# Side-chain changes in a minibinder against Anaeramoeba flamelloides frataxin

Target, frataxin from Anaeramoeba flamelloides: MKATSREIFSTPTEEPLTSQSNNFSEIERESFSKEMITEEYQPIYSEDRHTLVNFSQLAEKKLKELLTYLRQFEDDFISYDENYETFLEKGLLSIFFSLKGNYIINKHSGTQKIWFVSPLSGNDTFFYDCKVSNWINSEGQNLDQRLENELEIIIGKH

Starting binder: SIREVLKTFLRLIARSDLSEEQKEKIMSFFSENNPNMYEKYGNEDDLVEALVSLLASTGLDDLIGRFIDLVKKEQ

Modelled complex:
Amino acid sequence: MKATSREIFSTPTEEPLTSQSNNFSEIERESFSKEMITEEYQPIYSEDRHTLVNFSQLAEKKLKELLTYLRQFEDDFISYDENYETFLEKGLLSIFFSLKGNYIINKHSGTQKIWFVSPLSGNDTFFYDCKVSNWINSEGQNLDQRLENELEIIIGKH
Amino acid sequence: SIREVLKTFLRLIARSDLSEEQKEKIMSFFSENNPNMYEKYGNEDDLVEALVSLLASTGLDDLIGRFIDLVKKEQ
């Protein structure tokens, strides 16, 4: 009369957990082996939850890196435009030039992209490419390079 | 000043819990006005009116009062 009350529990026996773990391990091992065979796996796409978490962390890290660059060269930007300002708030980076306009660089979780709004060039989007470990647009341009080039254009005619 | 109005608005938006759809509408407004707000709006009252209208059309009516109060404090 073992496990009769346990079969009412919806799990017929406690031993199926052990045997199911063995069978479940075989299923997991098979699935894992198939993914290993593909060779093209990337950490970002492994799971939807992992992808979303990795996107948010990677995007925030990038925006903080851009802010550090903007602050590191703040004197150059202020020399061009004494009203120059920048701030980063919860995944939104803004760069103000009273003479040229506003940059808005924002993480967008719904598309897993960084949206780029430029007063010089208009709109663009950047996605994280694991193979190059950087944010690139559809033309293969690096986000850092795009912003640096535009800022050089804005202030280079000093 | 128009810059202070824009800064106040963007900080309010960044600190608020917006849905992805609401974020898209806000970003679209700024995209459509890529020639600087400074060029498009001749004074800050016109810009404030446009941003209040944007909040209303985006379903962010509860942010309108806070936005107006914050703009007044910057004066």

All structures and binding changes described here are computational predictions, not experimental observations.

## M27L

Binder M27, on helix 2, packs against target I104, N106 and W115. The complex bearing M27L is predicted to be about as tight as that of the starting binder, which remains the template for further changes. Leucine keeps I104 and W115 but loses N106, while binder E20 gains contact with target H108. One hydrophobic side chain seems to serve about as well as the other.

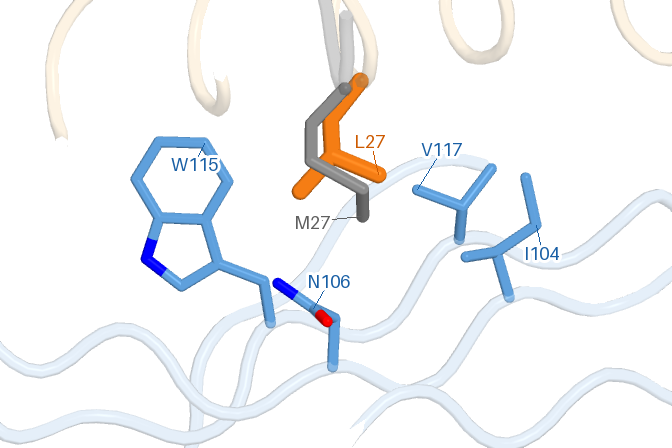
M27L beside target I104, N106, W115 and V117, with the old side chain in gray, the new one in orange and target residues in blue. Dashes in these pictures mark polar contacts in a single prediction; the description keeps to bonds found in a majority of the models.

## E24D

Binder E24, also on helix 2, hydrogen-bonds to target H108 and rests against H108 and W115. The predicted consequence of E24D is preserved binding, and the template is unchanged. Aspartate makes the same contacts, so the extra length of glutamate appears unnecessary.

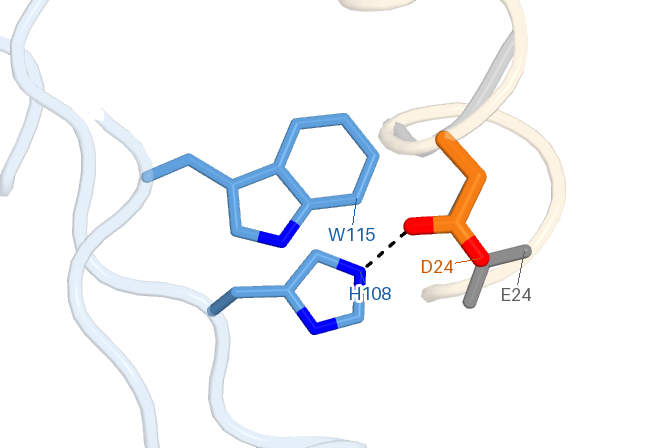
E24D with target H108 and W115.

## L10E

Binder L10, on helix 1, packs against target F96 and I104. If the binder acquires L10E, the complex is expected to be far less stable, and the change is dropped. The variant has no reliable modelled placement on the target. A carboxylate pressed against these nonpolar strand residues would probably lose its water without finding a polar partner.

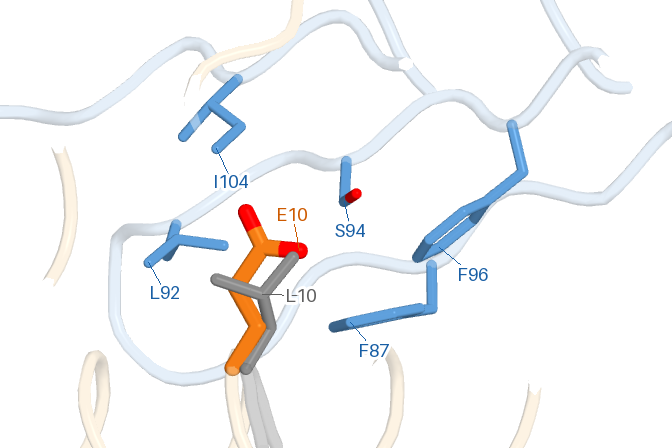
L10E, overlaid on the template's pose, with target F87, L92, S94, F96 and I104.

## R3A

Near the start of helix 1, binder R3 hydrogen-bonds to the backbone of target N83 and packs against N83 and F96. The modelled complex with R3A is likely no different in strength from the template's, which is retained.

Alanine keeps only the F96 contact. However, binder K7 takes over the bond to N83, and binder L6 and L10 gain contacts with target F96 and F87, respectively. Binder E20 loses part of its hold on target S109 and G110. Compensation by neighbors may explain why arginine is dispensable.

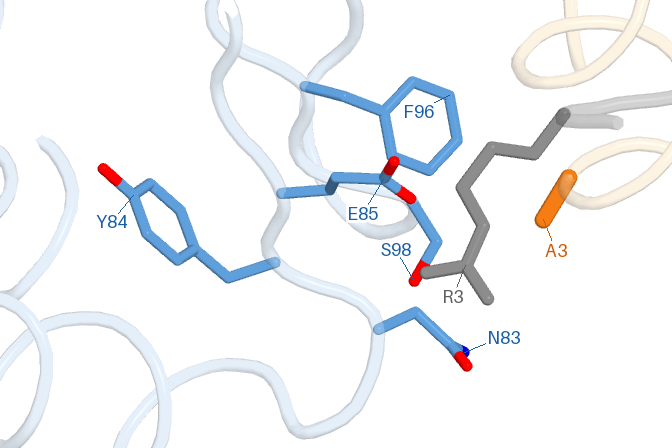
R3A with target N83, Y84, E85, F96 and S98.

## E20D

Binder E20, on helix 2, lies against target loop residues S109 and G110 and hydrogen-bonds to their backbone. E20D is predicted to strengthen binding, and this design becomes the template. Aspartate keeps the bond to G110 and packs against target H108 instead of S109 and G110. A shorter, less flexible side chain may cost less to fix against the loop, although the contacts alone do not account for the gain.

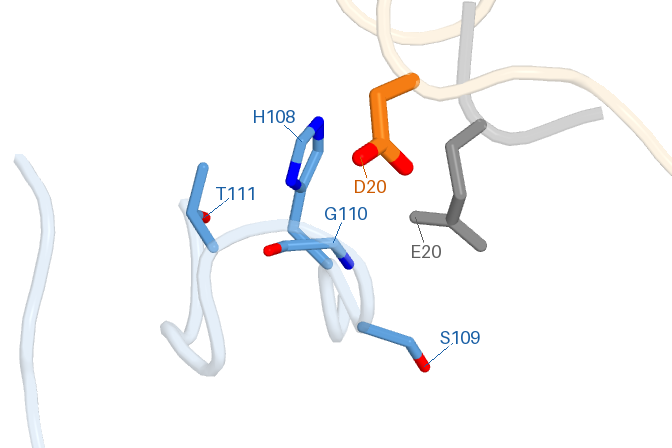
E20D with target H108, S109, G110 and T111.

## R11A

Binder R11, on helix 1, packs against target F87. With R11A, the complex is expected to be as stable as before, so the template keeps arginine. Alanine only grazes target F87 and E89, suggesting that the original packing contributes little.

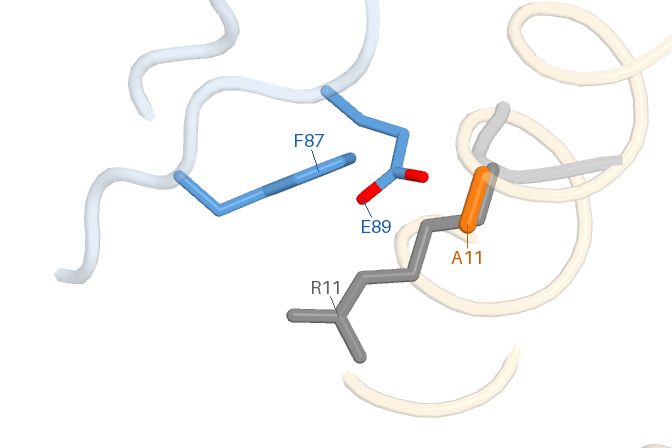
R11A with target F87 and E89.

## A14V

In the template, binder A14 on helix 1 sits against target E89 and L92. The complex bearing A14V is predicted to be much looser, and the change is discarded. Valine touches the same residues, but binder K7 loses its packing against target F87. The branched side chain may be too bulky for this close approach, and valine also favors helices less than alanine does.

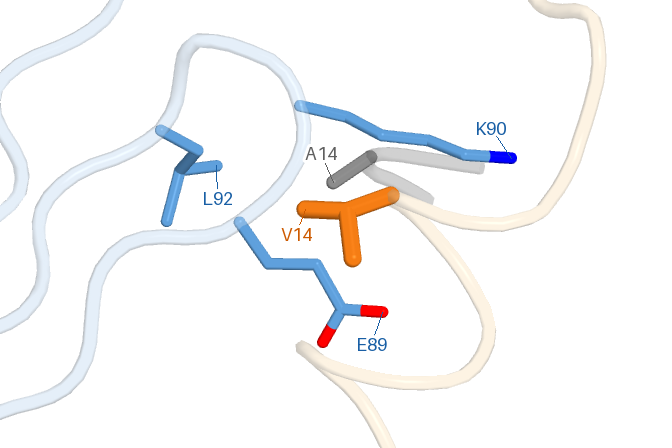
A14V with target E89, K90 and L92.

## R3Q

Binder R3 now forms a salt bridge with target E85, alongside its backbone bond to N83 and packing against N83 and F96. The computed consequence of R3Q is stronger binding, and the template becomes R3Q/E20D.

Glutamine keeps the N83 bond and the F96 contact while giving up the salt bridge and the N83 packing. Binder R11 gains a salt bridge with target E89. Together with R3A, this suggests that position 3 needs no positive charge. A compact amide may supply the backbone bond, which alanine cannot, more economically than arginine.

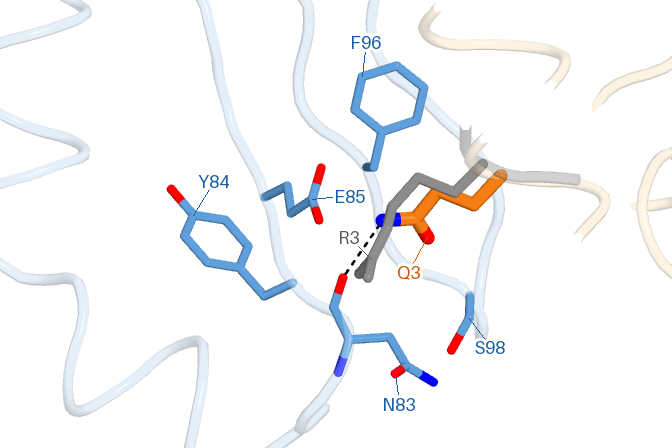
R3Q with target N83, Y84, E85, F96 and S98.

## M27D

Binder M27 packs against target I104, W115 and V117 in the current template. If the binder acquires M27D, the complex is predicted to be more stable. The change is carried forward, giving R3Q/E20D/M27D.

Aspartate leaves I104, hydrogen-bonds to target N106 and H108, and packs against N106, W115 and V117. Binder D20 also engages the nearby target loop more fully, bonding to T111 and the S109 backbone and packing against G110. Unlike methionine or leucine, aspartate can satisfy the polar groups bordering this partly hydrophobic site, which probably underlies the gain.

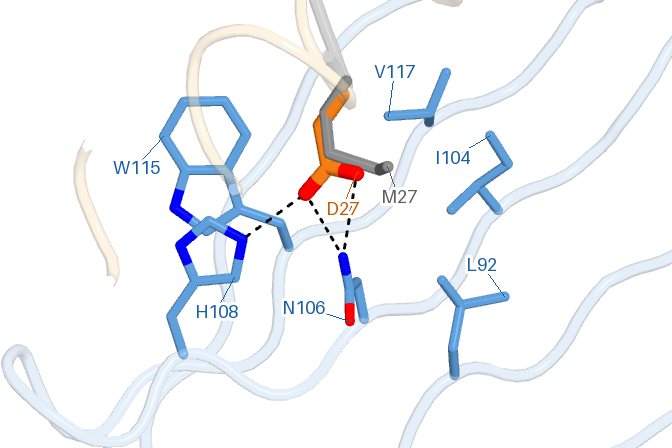
M27D with target L92, I104, N106, H108, W115 and V117.

## E49Q

Binder E49, on helix 4, has no persistent contact with the target. The E49Q complex is predicted to be as tight as the template's, and the change is not kept. Glutamine likewise stays clear of the target, so this charge seems unimportant. The hydrogen bond between binder Y38 and target N102 disappears without evident cost.

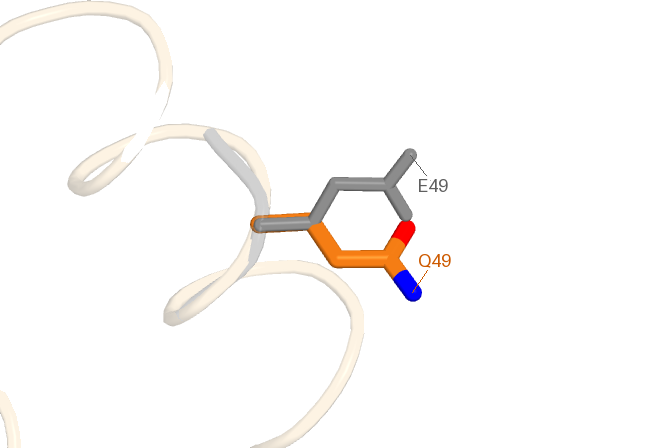
E49Q, with no target residue near enough to be drawn.

## E24L

In this template, binder E24 only packs against target W115. E24L is predicted to preserve binding, and the template stands. Leucine also rests on W115, while binder D27 loses its contact with that ring. With aspartate tolerated earlier, position 24 appears indifferent to whether its side chain is acidic or hydrophobic.

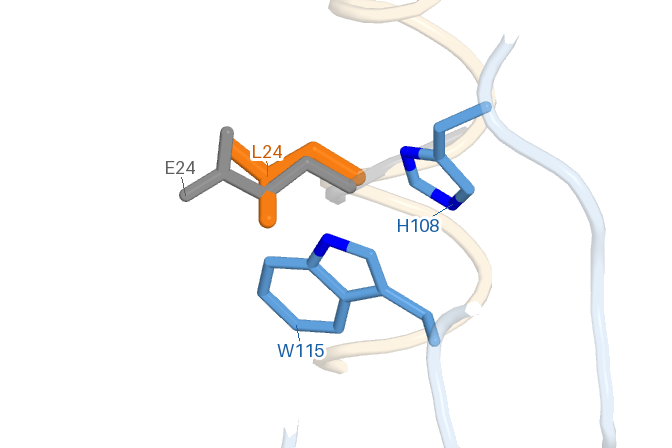
E24L with target H108 and W115.

## L10D

Binder L10 still lies against target F96 and I104. With L10D, the complex is expected to be far less stable, and leucine is retained. As with glutamate, no dependable bound arrangement emerges. Both acids fare badly despite their different lengths, which points to charge on a nonpolar patch as the likely cause.

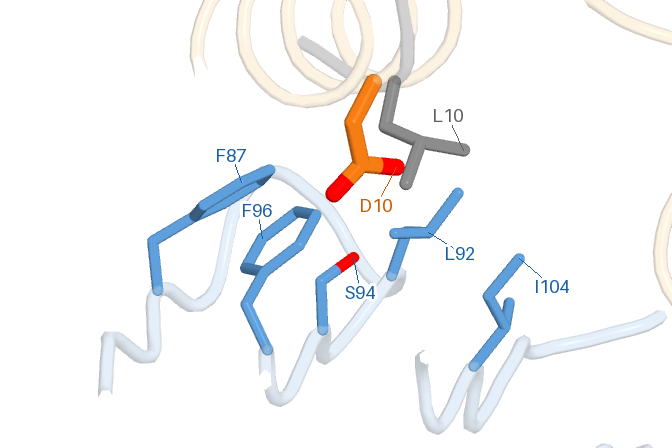
L10D, overlaid on the template's pose, with target F87, L92, S94, F96 and I104.

## P35E

Binder P35, on helix 3, makes only glancing contact with target K100 and P119. The complex bearing P35E is predicted to match the template's in strength, and the change is set aside. Glutamate remains just as peripheral and forms no salt bridge with K100. Binder N34 gains packing against target N102 while binder Y38 loses it against target G101, apparently to no net effect.

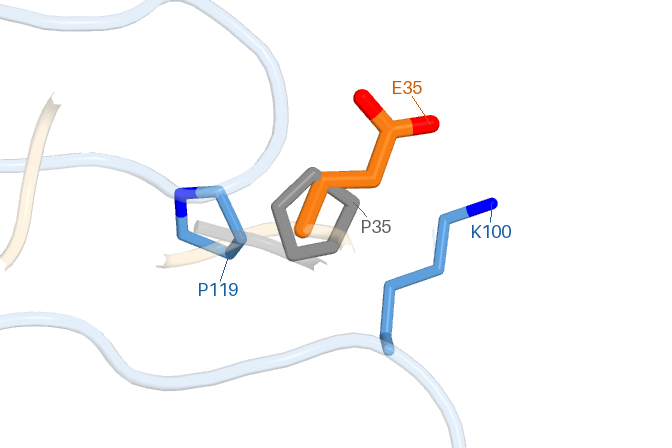
P35E with target K100 and P119.

## F30Y

Binder F30, on helix 2, packs against target I104. The predicted consequence of F30Y is weakened binding, so phenylalanine stays. Tyrosine keeps I104 and reaches target N102, and binder L10 gains contact with target F87. The added hydroxyl makes no hydrogen bond to the target and may be costly to shield from water, despite the wider contact.

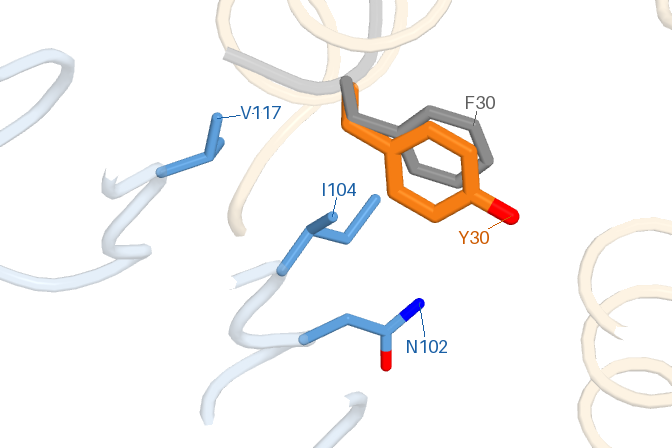
F30Y with target N102, I104 and V117.

## A14I

Binder A14 remains in contact with target E89 and L92. If the binder acquires A14I, the complex is predicted to be much less stable, and the change is rejected. Isoleucine additionally reaches target K90, and binder L10 gains target F87, but binder R15 no longer packs against E89. As with valine, a bulky branched residue seems to disturb the seating of helix 1.

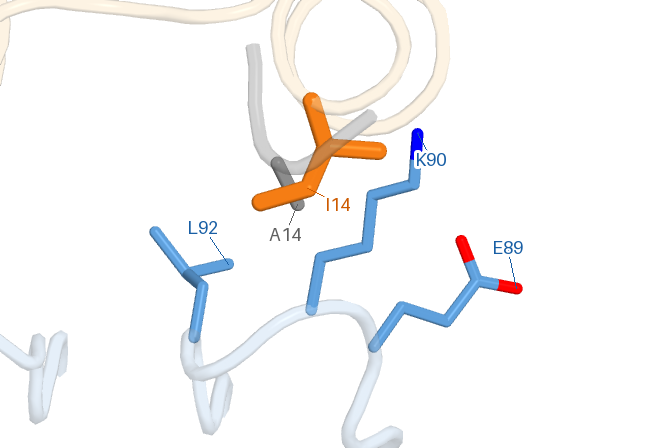
A14I with target E89, K90 and L92.

## R15E

Binder R15, on helix 1, packs against target E89 and forms a salt bridge with it. The modelled R15E complex is likely as tight as the template's, which is kept. Glutamate still touches E89, now placing like charges together, and binder Y38 loses its bond to target N102. The contacts do not explain this tolerance, though surrounding water may screen the charges.

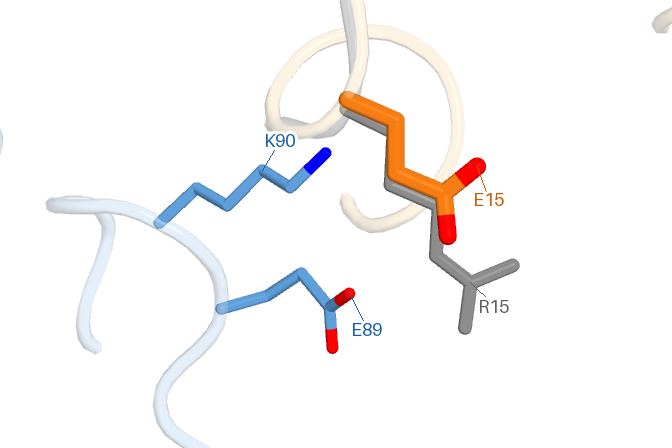
R15E with target E89 and K90.

## L10M

Binder L10 contacts target F96 and I104, as before. L10M is predicted to preserve binding, and the template is unchanged. Methionine keeps I104 and exchanges F96 for target F87 and L92, while the bond from binder Y38 to target N102 is lost. In view of the acidic variants, hydrophobic character seems to matter more here than exact shape.

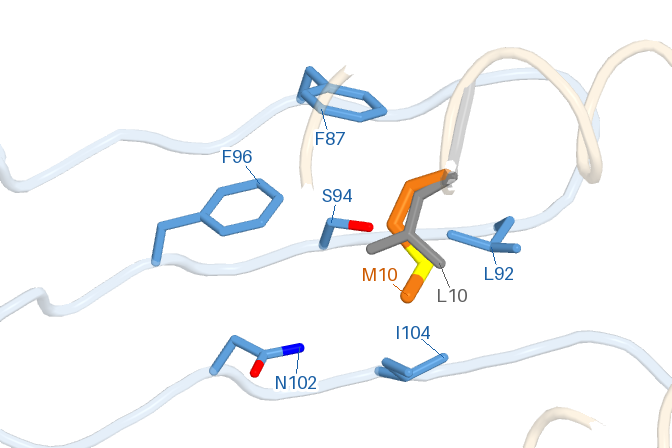
L10M with target F87, L92, S94, F96, N102 and I104.

## Final design

The best design is R3Q/E20D/M27D. It is predicted to bind far better than the starting binder, and its interface is modelled with confidence.

Final binder: SIQEVLKTFLRLIARSDLSDEQKEKIDSFFSENNPNMYEKYGNEDDLVEALVSLLASTGLDDLIGRFIDLVKKEQ

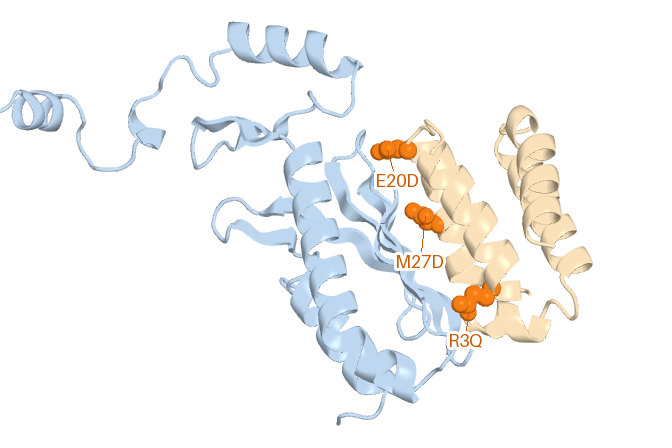
The whole final complex, with the target in pale blue, the binder in pale orange and side chains that differ from the start as orange spheres.

## What the predictions favor

The predictions favor nonpolar binder side chains over target F96 and I104: leucine or methionine at position 10, and phenylalanine rather than tyrosine at 30. Position 14 is best kept as alanine against target E89 and L92. The changes most clearly to avoid are acids at 10 and bulky branched residues at 14.

Around this center, compact hydrogen-bonding residues are preferred. Binder Q3 engages the backbone of target N83, D20 holds the target loop from S109 to T111, and D27 pairs with target N106 and H108 beside W115. Binder K7, N34 and Y38 also contact the target, but their importance is untested.

Binder positions 11, 15, 24, 35 and 49 tolerate the changes tried. Overall, the predictions reward a close hydrophobic fit bordered by well-placed hydrogen bonds, and give little weight to the salt bridges from binder positions 3 and 15.